# Editing an antibody Fv against a HicB-like antitoxin

The target is a HicB-like antitoxin domain-containing protein from Holdemanella. The site spans several strands, their neighbouring loops and one face of a helix.

Target sequence: MDYAMKVYPIHLENGKTEWCVEYPDLKGCVGGGDTIEEAIADAEATKAVYLRYLEENEKEQCSKS

Starting Fv: VH: QVQLVQSGAEVKKPGSSVKVSCKASGGTIRLVASSWVRQAPGQGLEWMGRILFLNGYANYAQKFQGRVTITADESTSTAYMELSSLRSEDTAVYYCASRDVDDEYFAANREIWGQGTMVTVSS VL: DIQMTQSPSSLSASVGDRVTITCRASQGVRDYLAWYQQKPGKAPKLLIYDTSNLDTGVPSRFSGSGSGTDFTFTISSLQPEDIATYYCQQGIGSRWTFGGGTKVEIK

All structures and outcomes here are a structural model's unverified predictions, not measurements. Numbering is sequential along each chain. Each variant is compared with the parent sequence, meaning the best design so far.

## Heavy-chain Leu54Trp; light-chain Tyr32Arg, Gly93Trp, Arg95Tyr

If these edits are made, binding is likely to be far poorer. In the parent, Leu54 rests on the target's helix, Tyr32 hydrogen-bonds to target Glu22, and Arg95 pairs with target Glu18 and Asp34. The variant has no reliable pose, so crowding by the tryptophans and lost salt bridges are only possible causes.

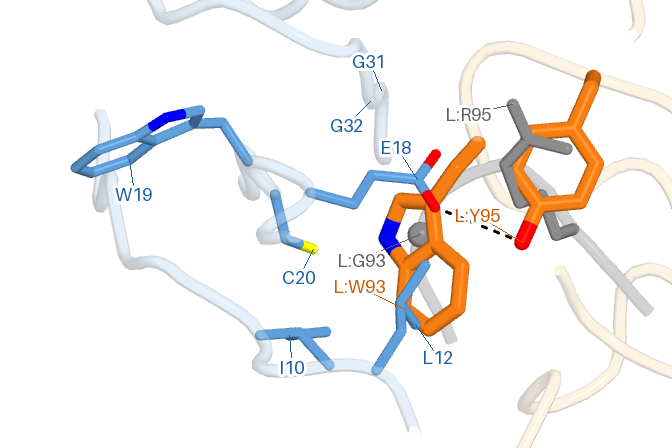
Light-chain Gly93Trp and Arg95Tyr near target Glu18, Cys20 and Gly32, with old side chains gray, new ones orange and target residues blue. Throughout, dashed lines are the polar contacts of just the one model drawn; some don't hold up in repeat predictions, and the text doesn't count them.

## Heavy-chain Arg50Val, Phe106Ile; light-chain Gly93Ser

This variant is predicted to bind worse, and its placement is uncertain. Valine cannot replace Arg50's salt bridge to target Asp42, and isoleucine lacks the ring that Phe106 lays against target Tyr50. Either loss could matter.

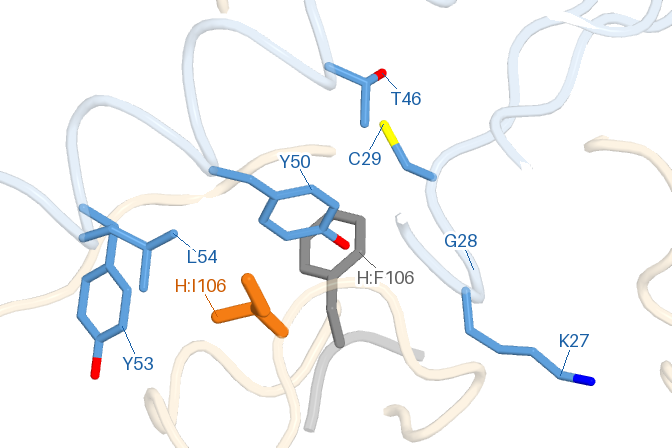
Heavy-chain Phe106Ile near target Thr46, Tyr50 and Tyr53.

## Heavy-chain Tyr57Leu, Asp103Glu, Tyr105Asp

For this combination, predicted binding is steady, and the parent stays. Leu57 keeps the tyrosine's contact with target Asp42, while position 105 has no lasting contact either way. Glu103 gives up a hydrogen bond to target Tyr53, apparently at little cost.

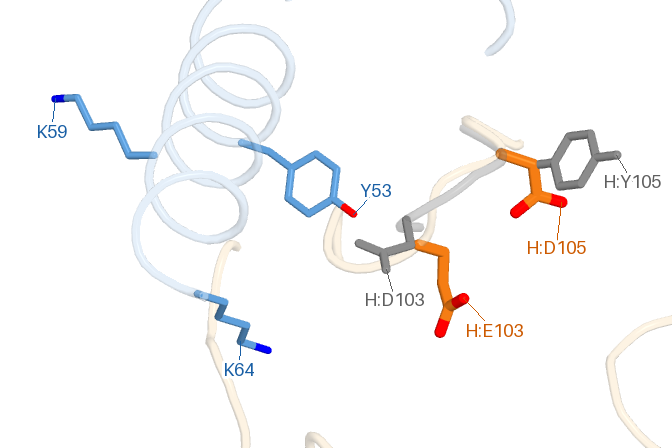
Heavy-chain Asp103Glu and Tyr105Asp with target Tyr53, Lys59 and Lys64.

## Heavy-chain Asp102Thr; light-chain Gly93Thr

With this pair, predicted affinity rises, and both edits carry forward. In CDR-L3, Gly93 only grazes the target's strands, whereas threonine's compact branch reaches target Ile10 and Cys20. That may outweigh the contacts its neighbours lose with target Tyr8 and Gly32. Position 102 skims target Tyr53 before and after, though its edit may contribute too.

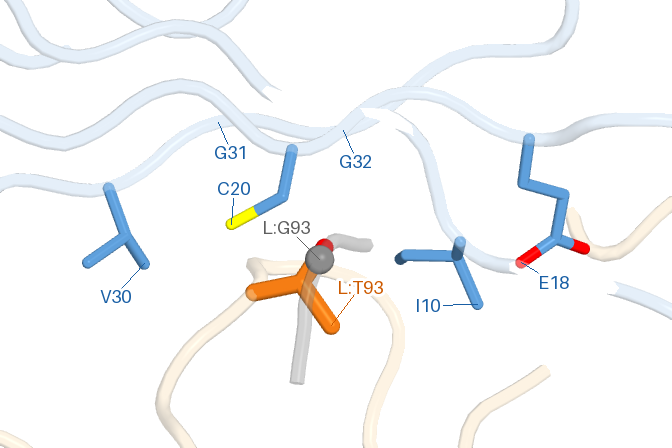
Light-chain Gly93Thr near target Ile10, Glu18 and Cys20.

## Heavy-chain Asp103Val; light-chain Asp31Pro

Modelled binding deteriorates after these edits. Position 103 is off the target both before and after, which points toward CDR-L1. Proline removes Asp31's salt bridge to target Lys27 and may reshape the loop, since light-chain Arg30 also lets go of target Glu22.

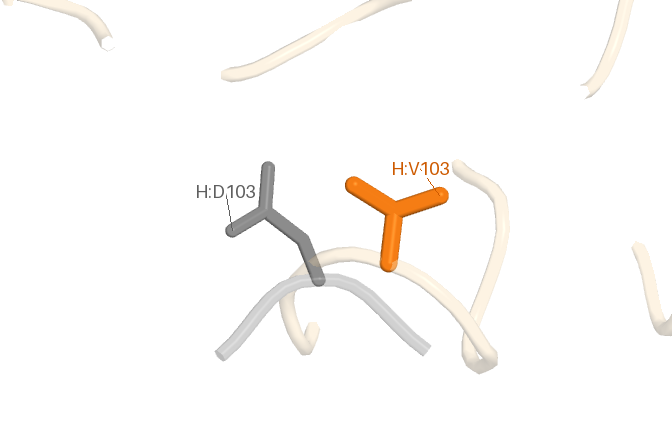
Heavy-chain Asp103Val, with no target residue close enough to draw.

## Heavy-chain Tyr57Gly, Asn59Val; light-chain Gly28Leu, Arg95Lys

If these changes are made, binding is likely to be poorer. Gly57 abandons the target's helix, and Val59 cannot reproduce asparagine's hydrogen bonds to target Asp42 and the Gly32 backbone. Lys95 keeps the positive charge but loses arginine's salt bridges to target Glu18, Asp34 and Glu38, suggesting that reach and shape matter too.

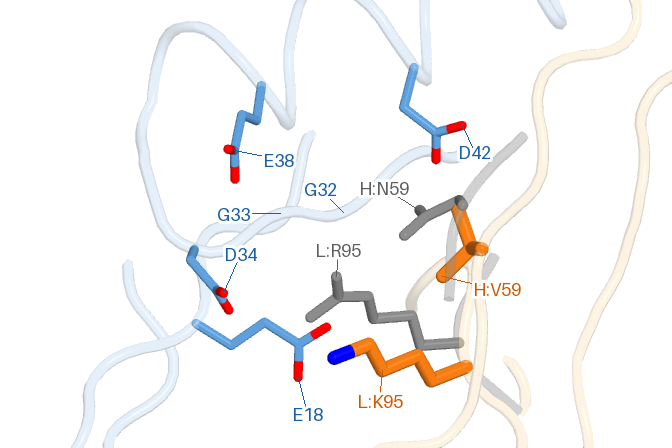
Light-chain Arg95Lys and heavy-chain Asn59Val near target Glu18, Asp34 and Asp42.

## Heavy-chain Tyr57Asn, Ala108Leu; light-chain Val29Ile, Arg30Ser

This variant is expected to bind worse. Asn57 loses tyrosine's packing on target Ala41, Asp42 and Ala45, and Ser30 drops the salt bridge to target Glu22. Leu108 gains contact with target Gly28, Cys29 and Tyr50, but its bulk could also disturb the fit. The effects cannot be separated here.

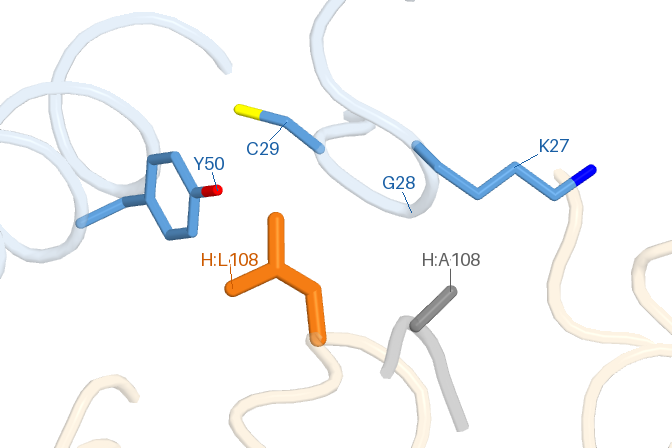
Heavy-chain Ala108Leu near target Gly28, Cys29 and Tyr50.

## Heavy-chain Tyr57His, Phe106Asp; light-chain Asp31Glu

For these edits, predicted binding is lower. His57 only brushes target Glu38, and Asp106 trades packing on target Tyr50 for contact with Lys27. Glu31 loses the salt bridge to that lysine despite keeping its charge, so the shorter aspartate may fit better.

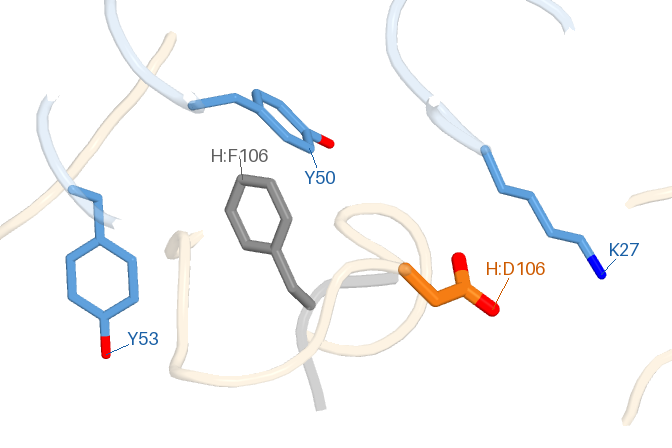
Heavy-chain Phe106Asp with target Lys27, Tyr50 and Tyr53.

## Heavy-chain Leu54Phe, Asp103Glu; light-chain Arg30Tyr

With this set, predicted affinity falls sharply, and no dependable pose emerges. Asp103Glu has already appeared in a neutral variant, so suspicion falls on the others. Phe54 may be too bulky where leucine meets target Val49, and Tyr30 cannot form a salt bridge with target Glu22.

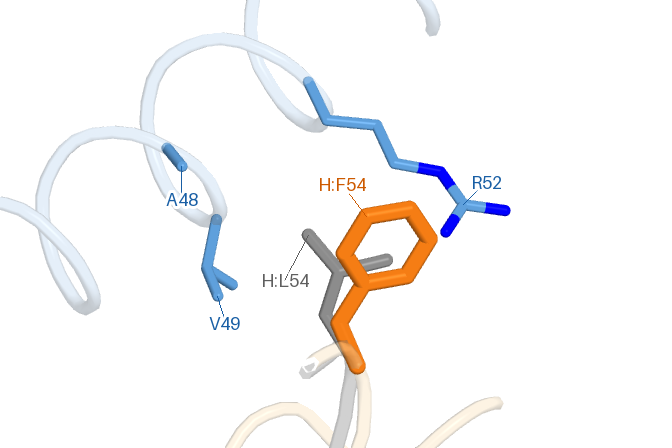
Heavy-chain Leu54Phe near target Ala48, Val49 and Arg52, with the variant laid onto the parent's pose.

## Heavy-chain Arg30Ser, Tyr57Met; light-chain Arg30Tyr

Modelled binding remains comparable after these edits, so the parent stays. Both arginines lose salt bridges, the heavy-chain one to target Glu56 and the light-chain one to target Glu22. Flexible Met57 still lies on the helix, and heavy-chain Phe106 gains target Cys29 and Thr46, perhaps compensating. Tolerance of Tyr30 here makes Leu54Phe the likelier problem in the previous variant.

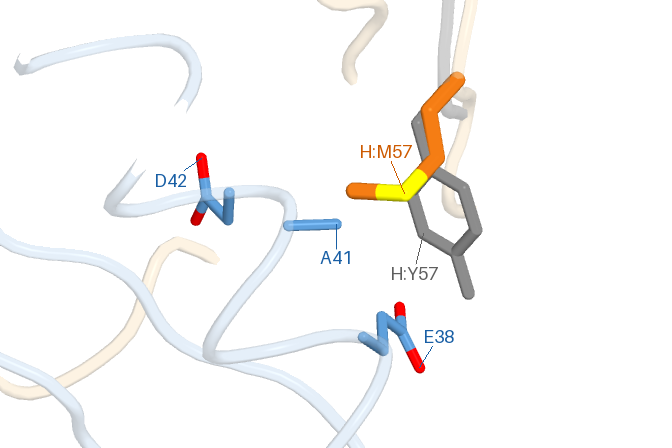
Heavy-chain Tyr57Met near target Glu38, Ala41 and Asp42, with the parent laid onto the new pose.

## Heavy-chain Val101Pro; light-chain Arg30Glu

If this pair is introduced, binding is likely to be comparable, and neither edit is kept. Pro101 retains valine's packing on target Tyr53 and adds a backbone hydrogen bond to it. Glu30 switches its salt bridge from target Glu22 to Lys6 but remains near Glu22, so attraction and repulsion may cancel.

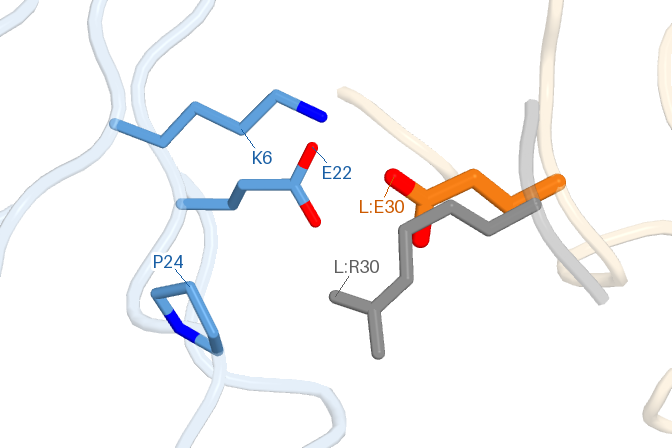
Light-chain Arg30Glu with target Lys6 and Glu22.

## Heavy-chain Asn59Tyr, Asp103Tyr; light-chain Thr93Ile, Ser94Asp

This variant is predicted to bind far worse and has no trustworthy pose. In the parent, Asn59 and Ser94 both hydrogen-bond to target Asp42 and the Gly32 backbone. A large ring and a negative charge plausibly disrupt that network, while Ile93 adds bulk where threonine meets target Ile10 and Cys20.

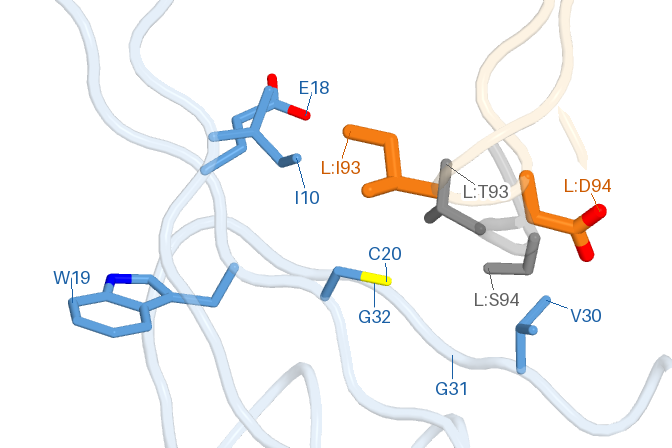
Light-chain Thr93Ile and Ser94Asp near target Ile10, Cys20 and Gly32.

## Heavy-chain Asn55Glu, Asn59Asp; light-chain Arg30Gln

For this trio, predicted binding is lower. Glu55 still touches target Ala45 but loses the hydrogen bond to its backbone. Asp59 loses its hold on target Gly32 and Asp42, probably because a carboxylate cannot donate hydrogen bonds as an amide does. Gln30 swaps a salt bridge for hydrogen bonds to target Tyr8 and Glu22.

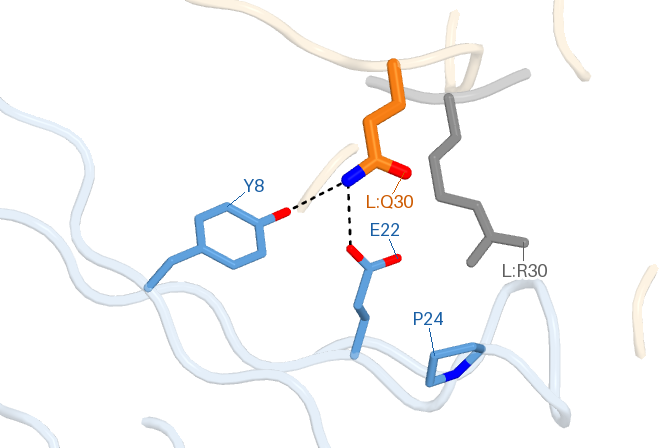
Light-chain Arg30Gln with target Tyr8 and Glu22.

## Heavy-chain Leu31Tyr, Tyr57Asn, Arg99Ser; light-chain Arg30Ser

Through these edits, predicted affinity rises, and the variant becomes the parent sequence. In CDR-H1, Leu31 has no lasting contact, but tyrosine lies against target Val49, Arg52 and Tyr53 and hydrogen-bonds to Glu56. Asn57 now hydrogen-bonds to target Asp42, and light-chain Thr93 gains bonds to target Glu18 and Gly32. The new serines give up bonds to target Tyr50 and Glu22.

Tyr57Asn and Arg30Ser also appeared together in a poorer variant, so context matters. Tyr31 is a plausible source of the gain, though it is not isolated.

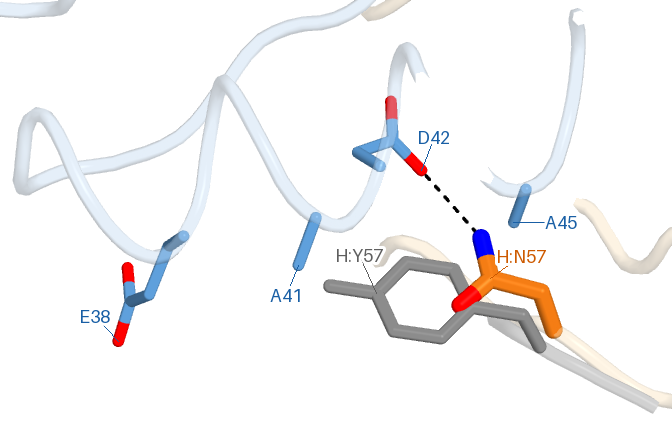
Heavy-chain Tyr57Asn near target Ala41, Asp42 and Ala45.

## Heavy-chain Arg30Gln, Tyr31Met, Leu52Met; light-chain Tyr32Gln

Modelled binding deteriorates greatly after these edits, and the pose shifts. Met31 keeps only a glancing contact with target Val49, and Met52 moves from target Ala45, Thr46 and Val49 to Asp42. Gln32 loses tyrosine's packing and backbone hydrogen bond at the target's Gly28 loop. Gln30 hydrogen-bonds to target Arg52 and Glu56, but that seemingly cannot offset losing both rings.

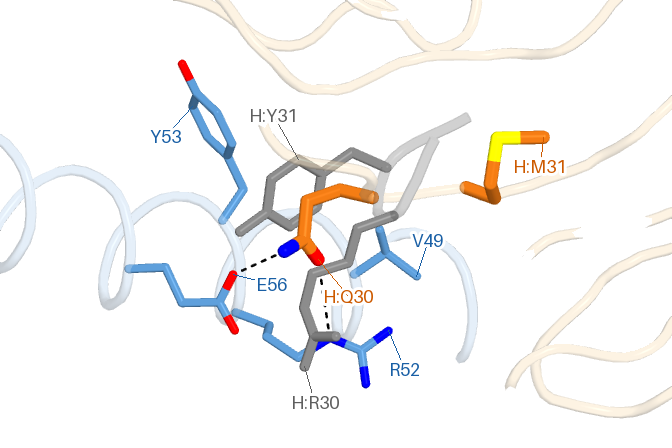
Heavy-chain Arg30Gln and Tyr31Met near target Val49, Arg52, Tyr53 and Glu56.

## Heavy-chain Leu54Phe, Asn57Val; light-chain Thr93Asn, Arg95Asn

If these edits are made, binding is likely to be far poorer. As in the other variants with a ring at position 54, the pose is unresolved. Val57 also cannot hydrogen-bond to target Asp42, Asn93 alters the fit against target Cys20, and Asn95 cannot form a salt bridge with target Asp34, so the blame may be shared.

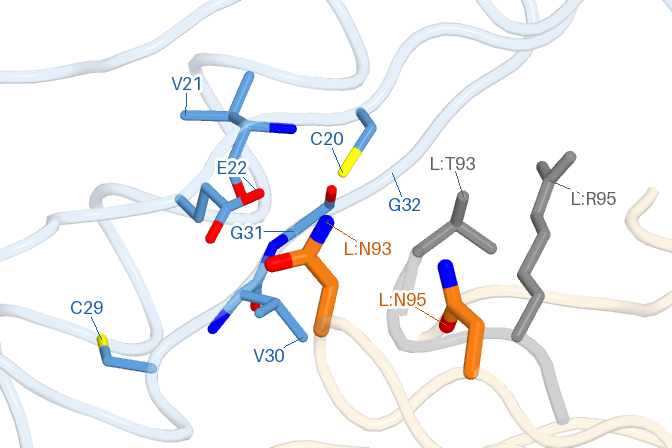
Light-chain Thr93Asn and Arg95Asn near target Cys20, Val30 and Gly32, with the variant laid onto the parent's pose.

## Heavy-chain Ala58Thr, Val101Pro, Asp103Arg

This variant is predicted to bind better, and its edits are kept. Thr58 just reaches target Asp42, Pro101 touches target Val49 more lightly than valine does, and Arg103 makes no lasting contact. Heavy-chain Phe106 gains target Tyr53, but other contacts disappear, so the contacts do not clearly explain the gain. Proline may stiffen CDR-H3 in a useful shape.

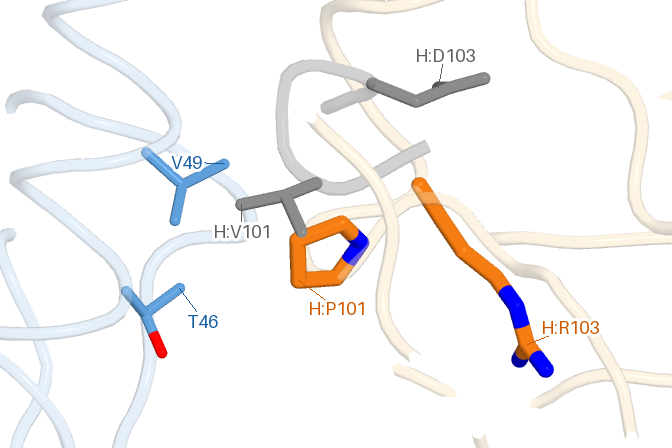
Heavy-chain Val101Pro and Asp103Arg with target Thr46 and Val49.

## The resulting design

That variant is the best overall, predicted to bind far better than the start, with a moderately confident interface. It carries heavy-chain Leu31Tyr, Tyr57Asn, Ala58Thr, Arg99Ser, Val101Pro, Asp102Thr and Asp103Arg, plus light-chain Arg30Ser and Gly93Thr.

Final Fv: VH: QVQLVQSGAEVKKPGSSVKVSCKASGGTIRYVASSWVRQAPGQGLEWMGRILFLNGNTNYAQKFQGRVTITADESTSTAYMELSSLRSEDTAVYYCASSDPTREYFAANREIWGQGTMVTVSS VL: DIQMTQSPSSLSASVGDRVTITCRASQGVSDYLAWYQQKPGKAPKLLIYDTSNLDTGVPSRFSGSGSGTDFTFTISSLQPEDIATYYCQQGITSRWTFGGGTKVEIK

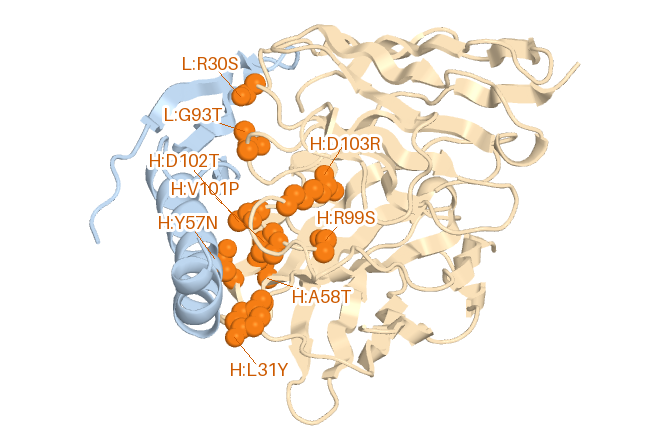
The final complex, with the target pale blue, the binder pale orange and side chains that differ from the start as orange spheres.

## What this target wants from a binder

Along the target's helix, the predictions favor aromatic rings at heavy-chain 31 and 106 against Val49 and Tyr53, with leucines at 52 and 54. Around target Asp42, they favor hydrogen-bond donors: heavy-chain Arg50, Asn59 and, depending on context, Asn57.

On the strands, they favor compact light-chain Thr93 and Ser94, with Arg95 reaching target Glu18 and Asp34. Light-chain Asp31 and Tyr32 suit the target's Lys27 and Gly28. Light-chain 30 and heavy-chain 103 appear more forgiving.

The predictions argue against rings at heavy-chain 54, extra acids beside target Asp42, and replacing heavy-chain Asn59 or light-chain Asp31, Tyr32 or Arg95. Every variant combines edits, so these preferences remain inferences.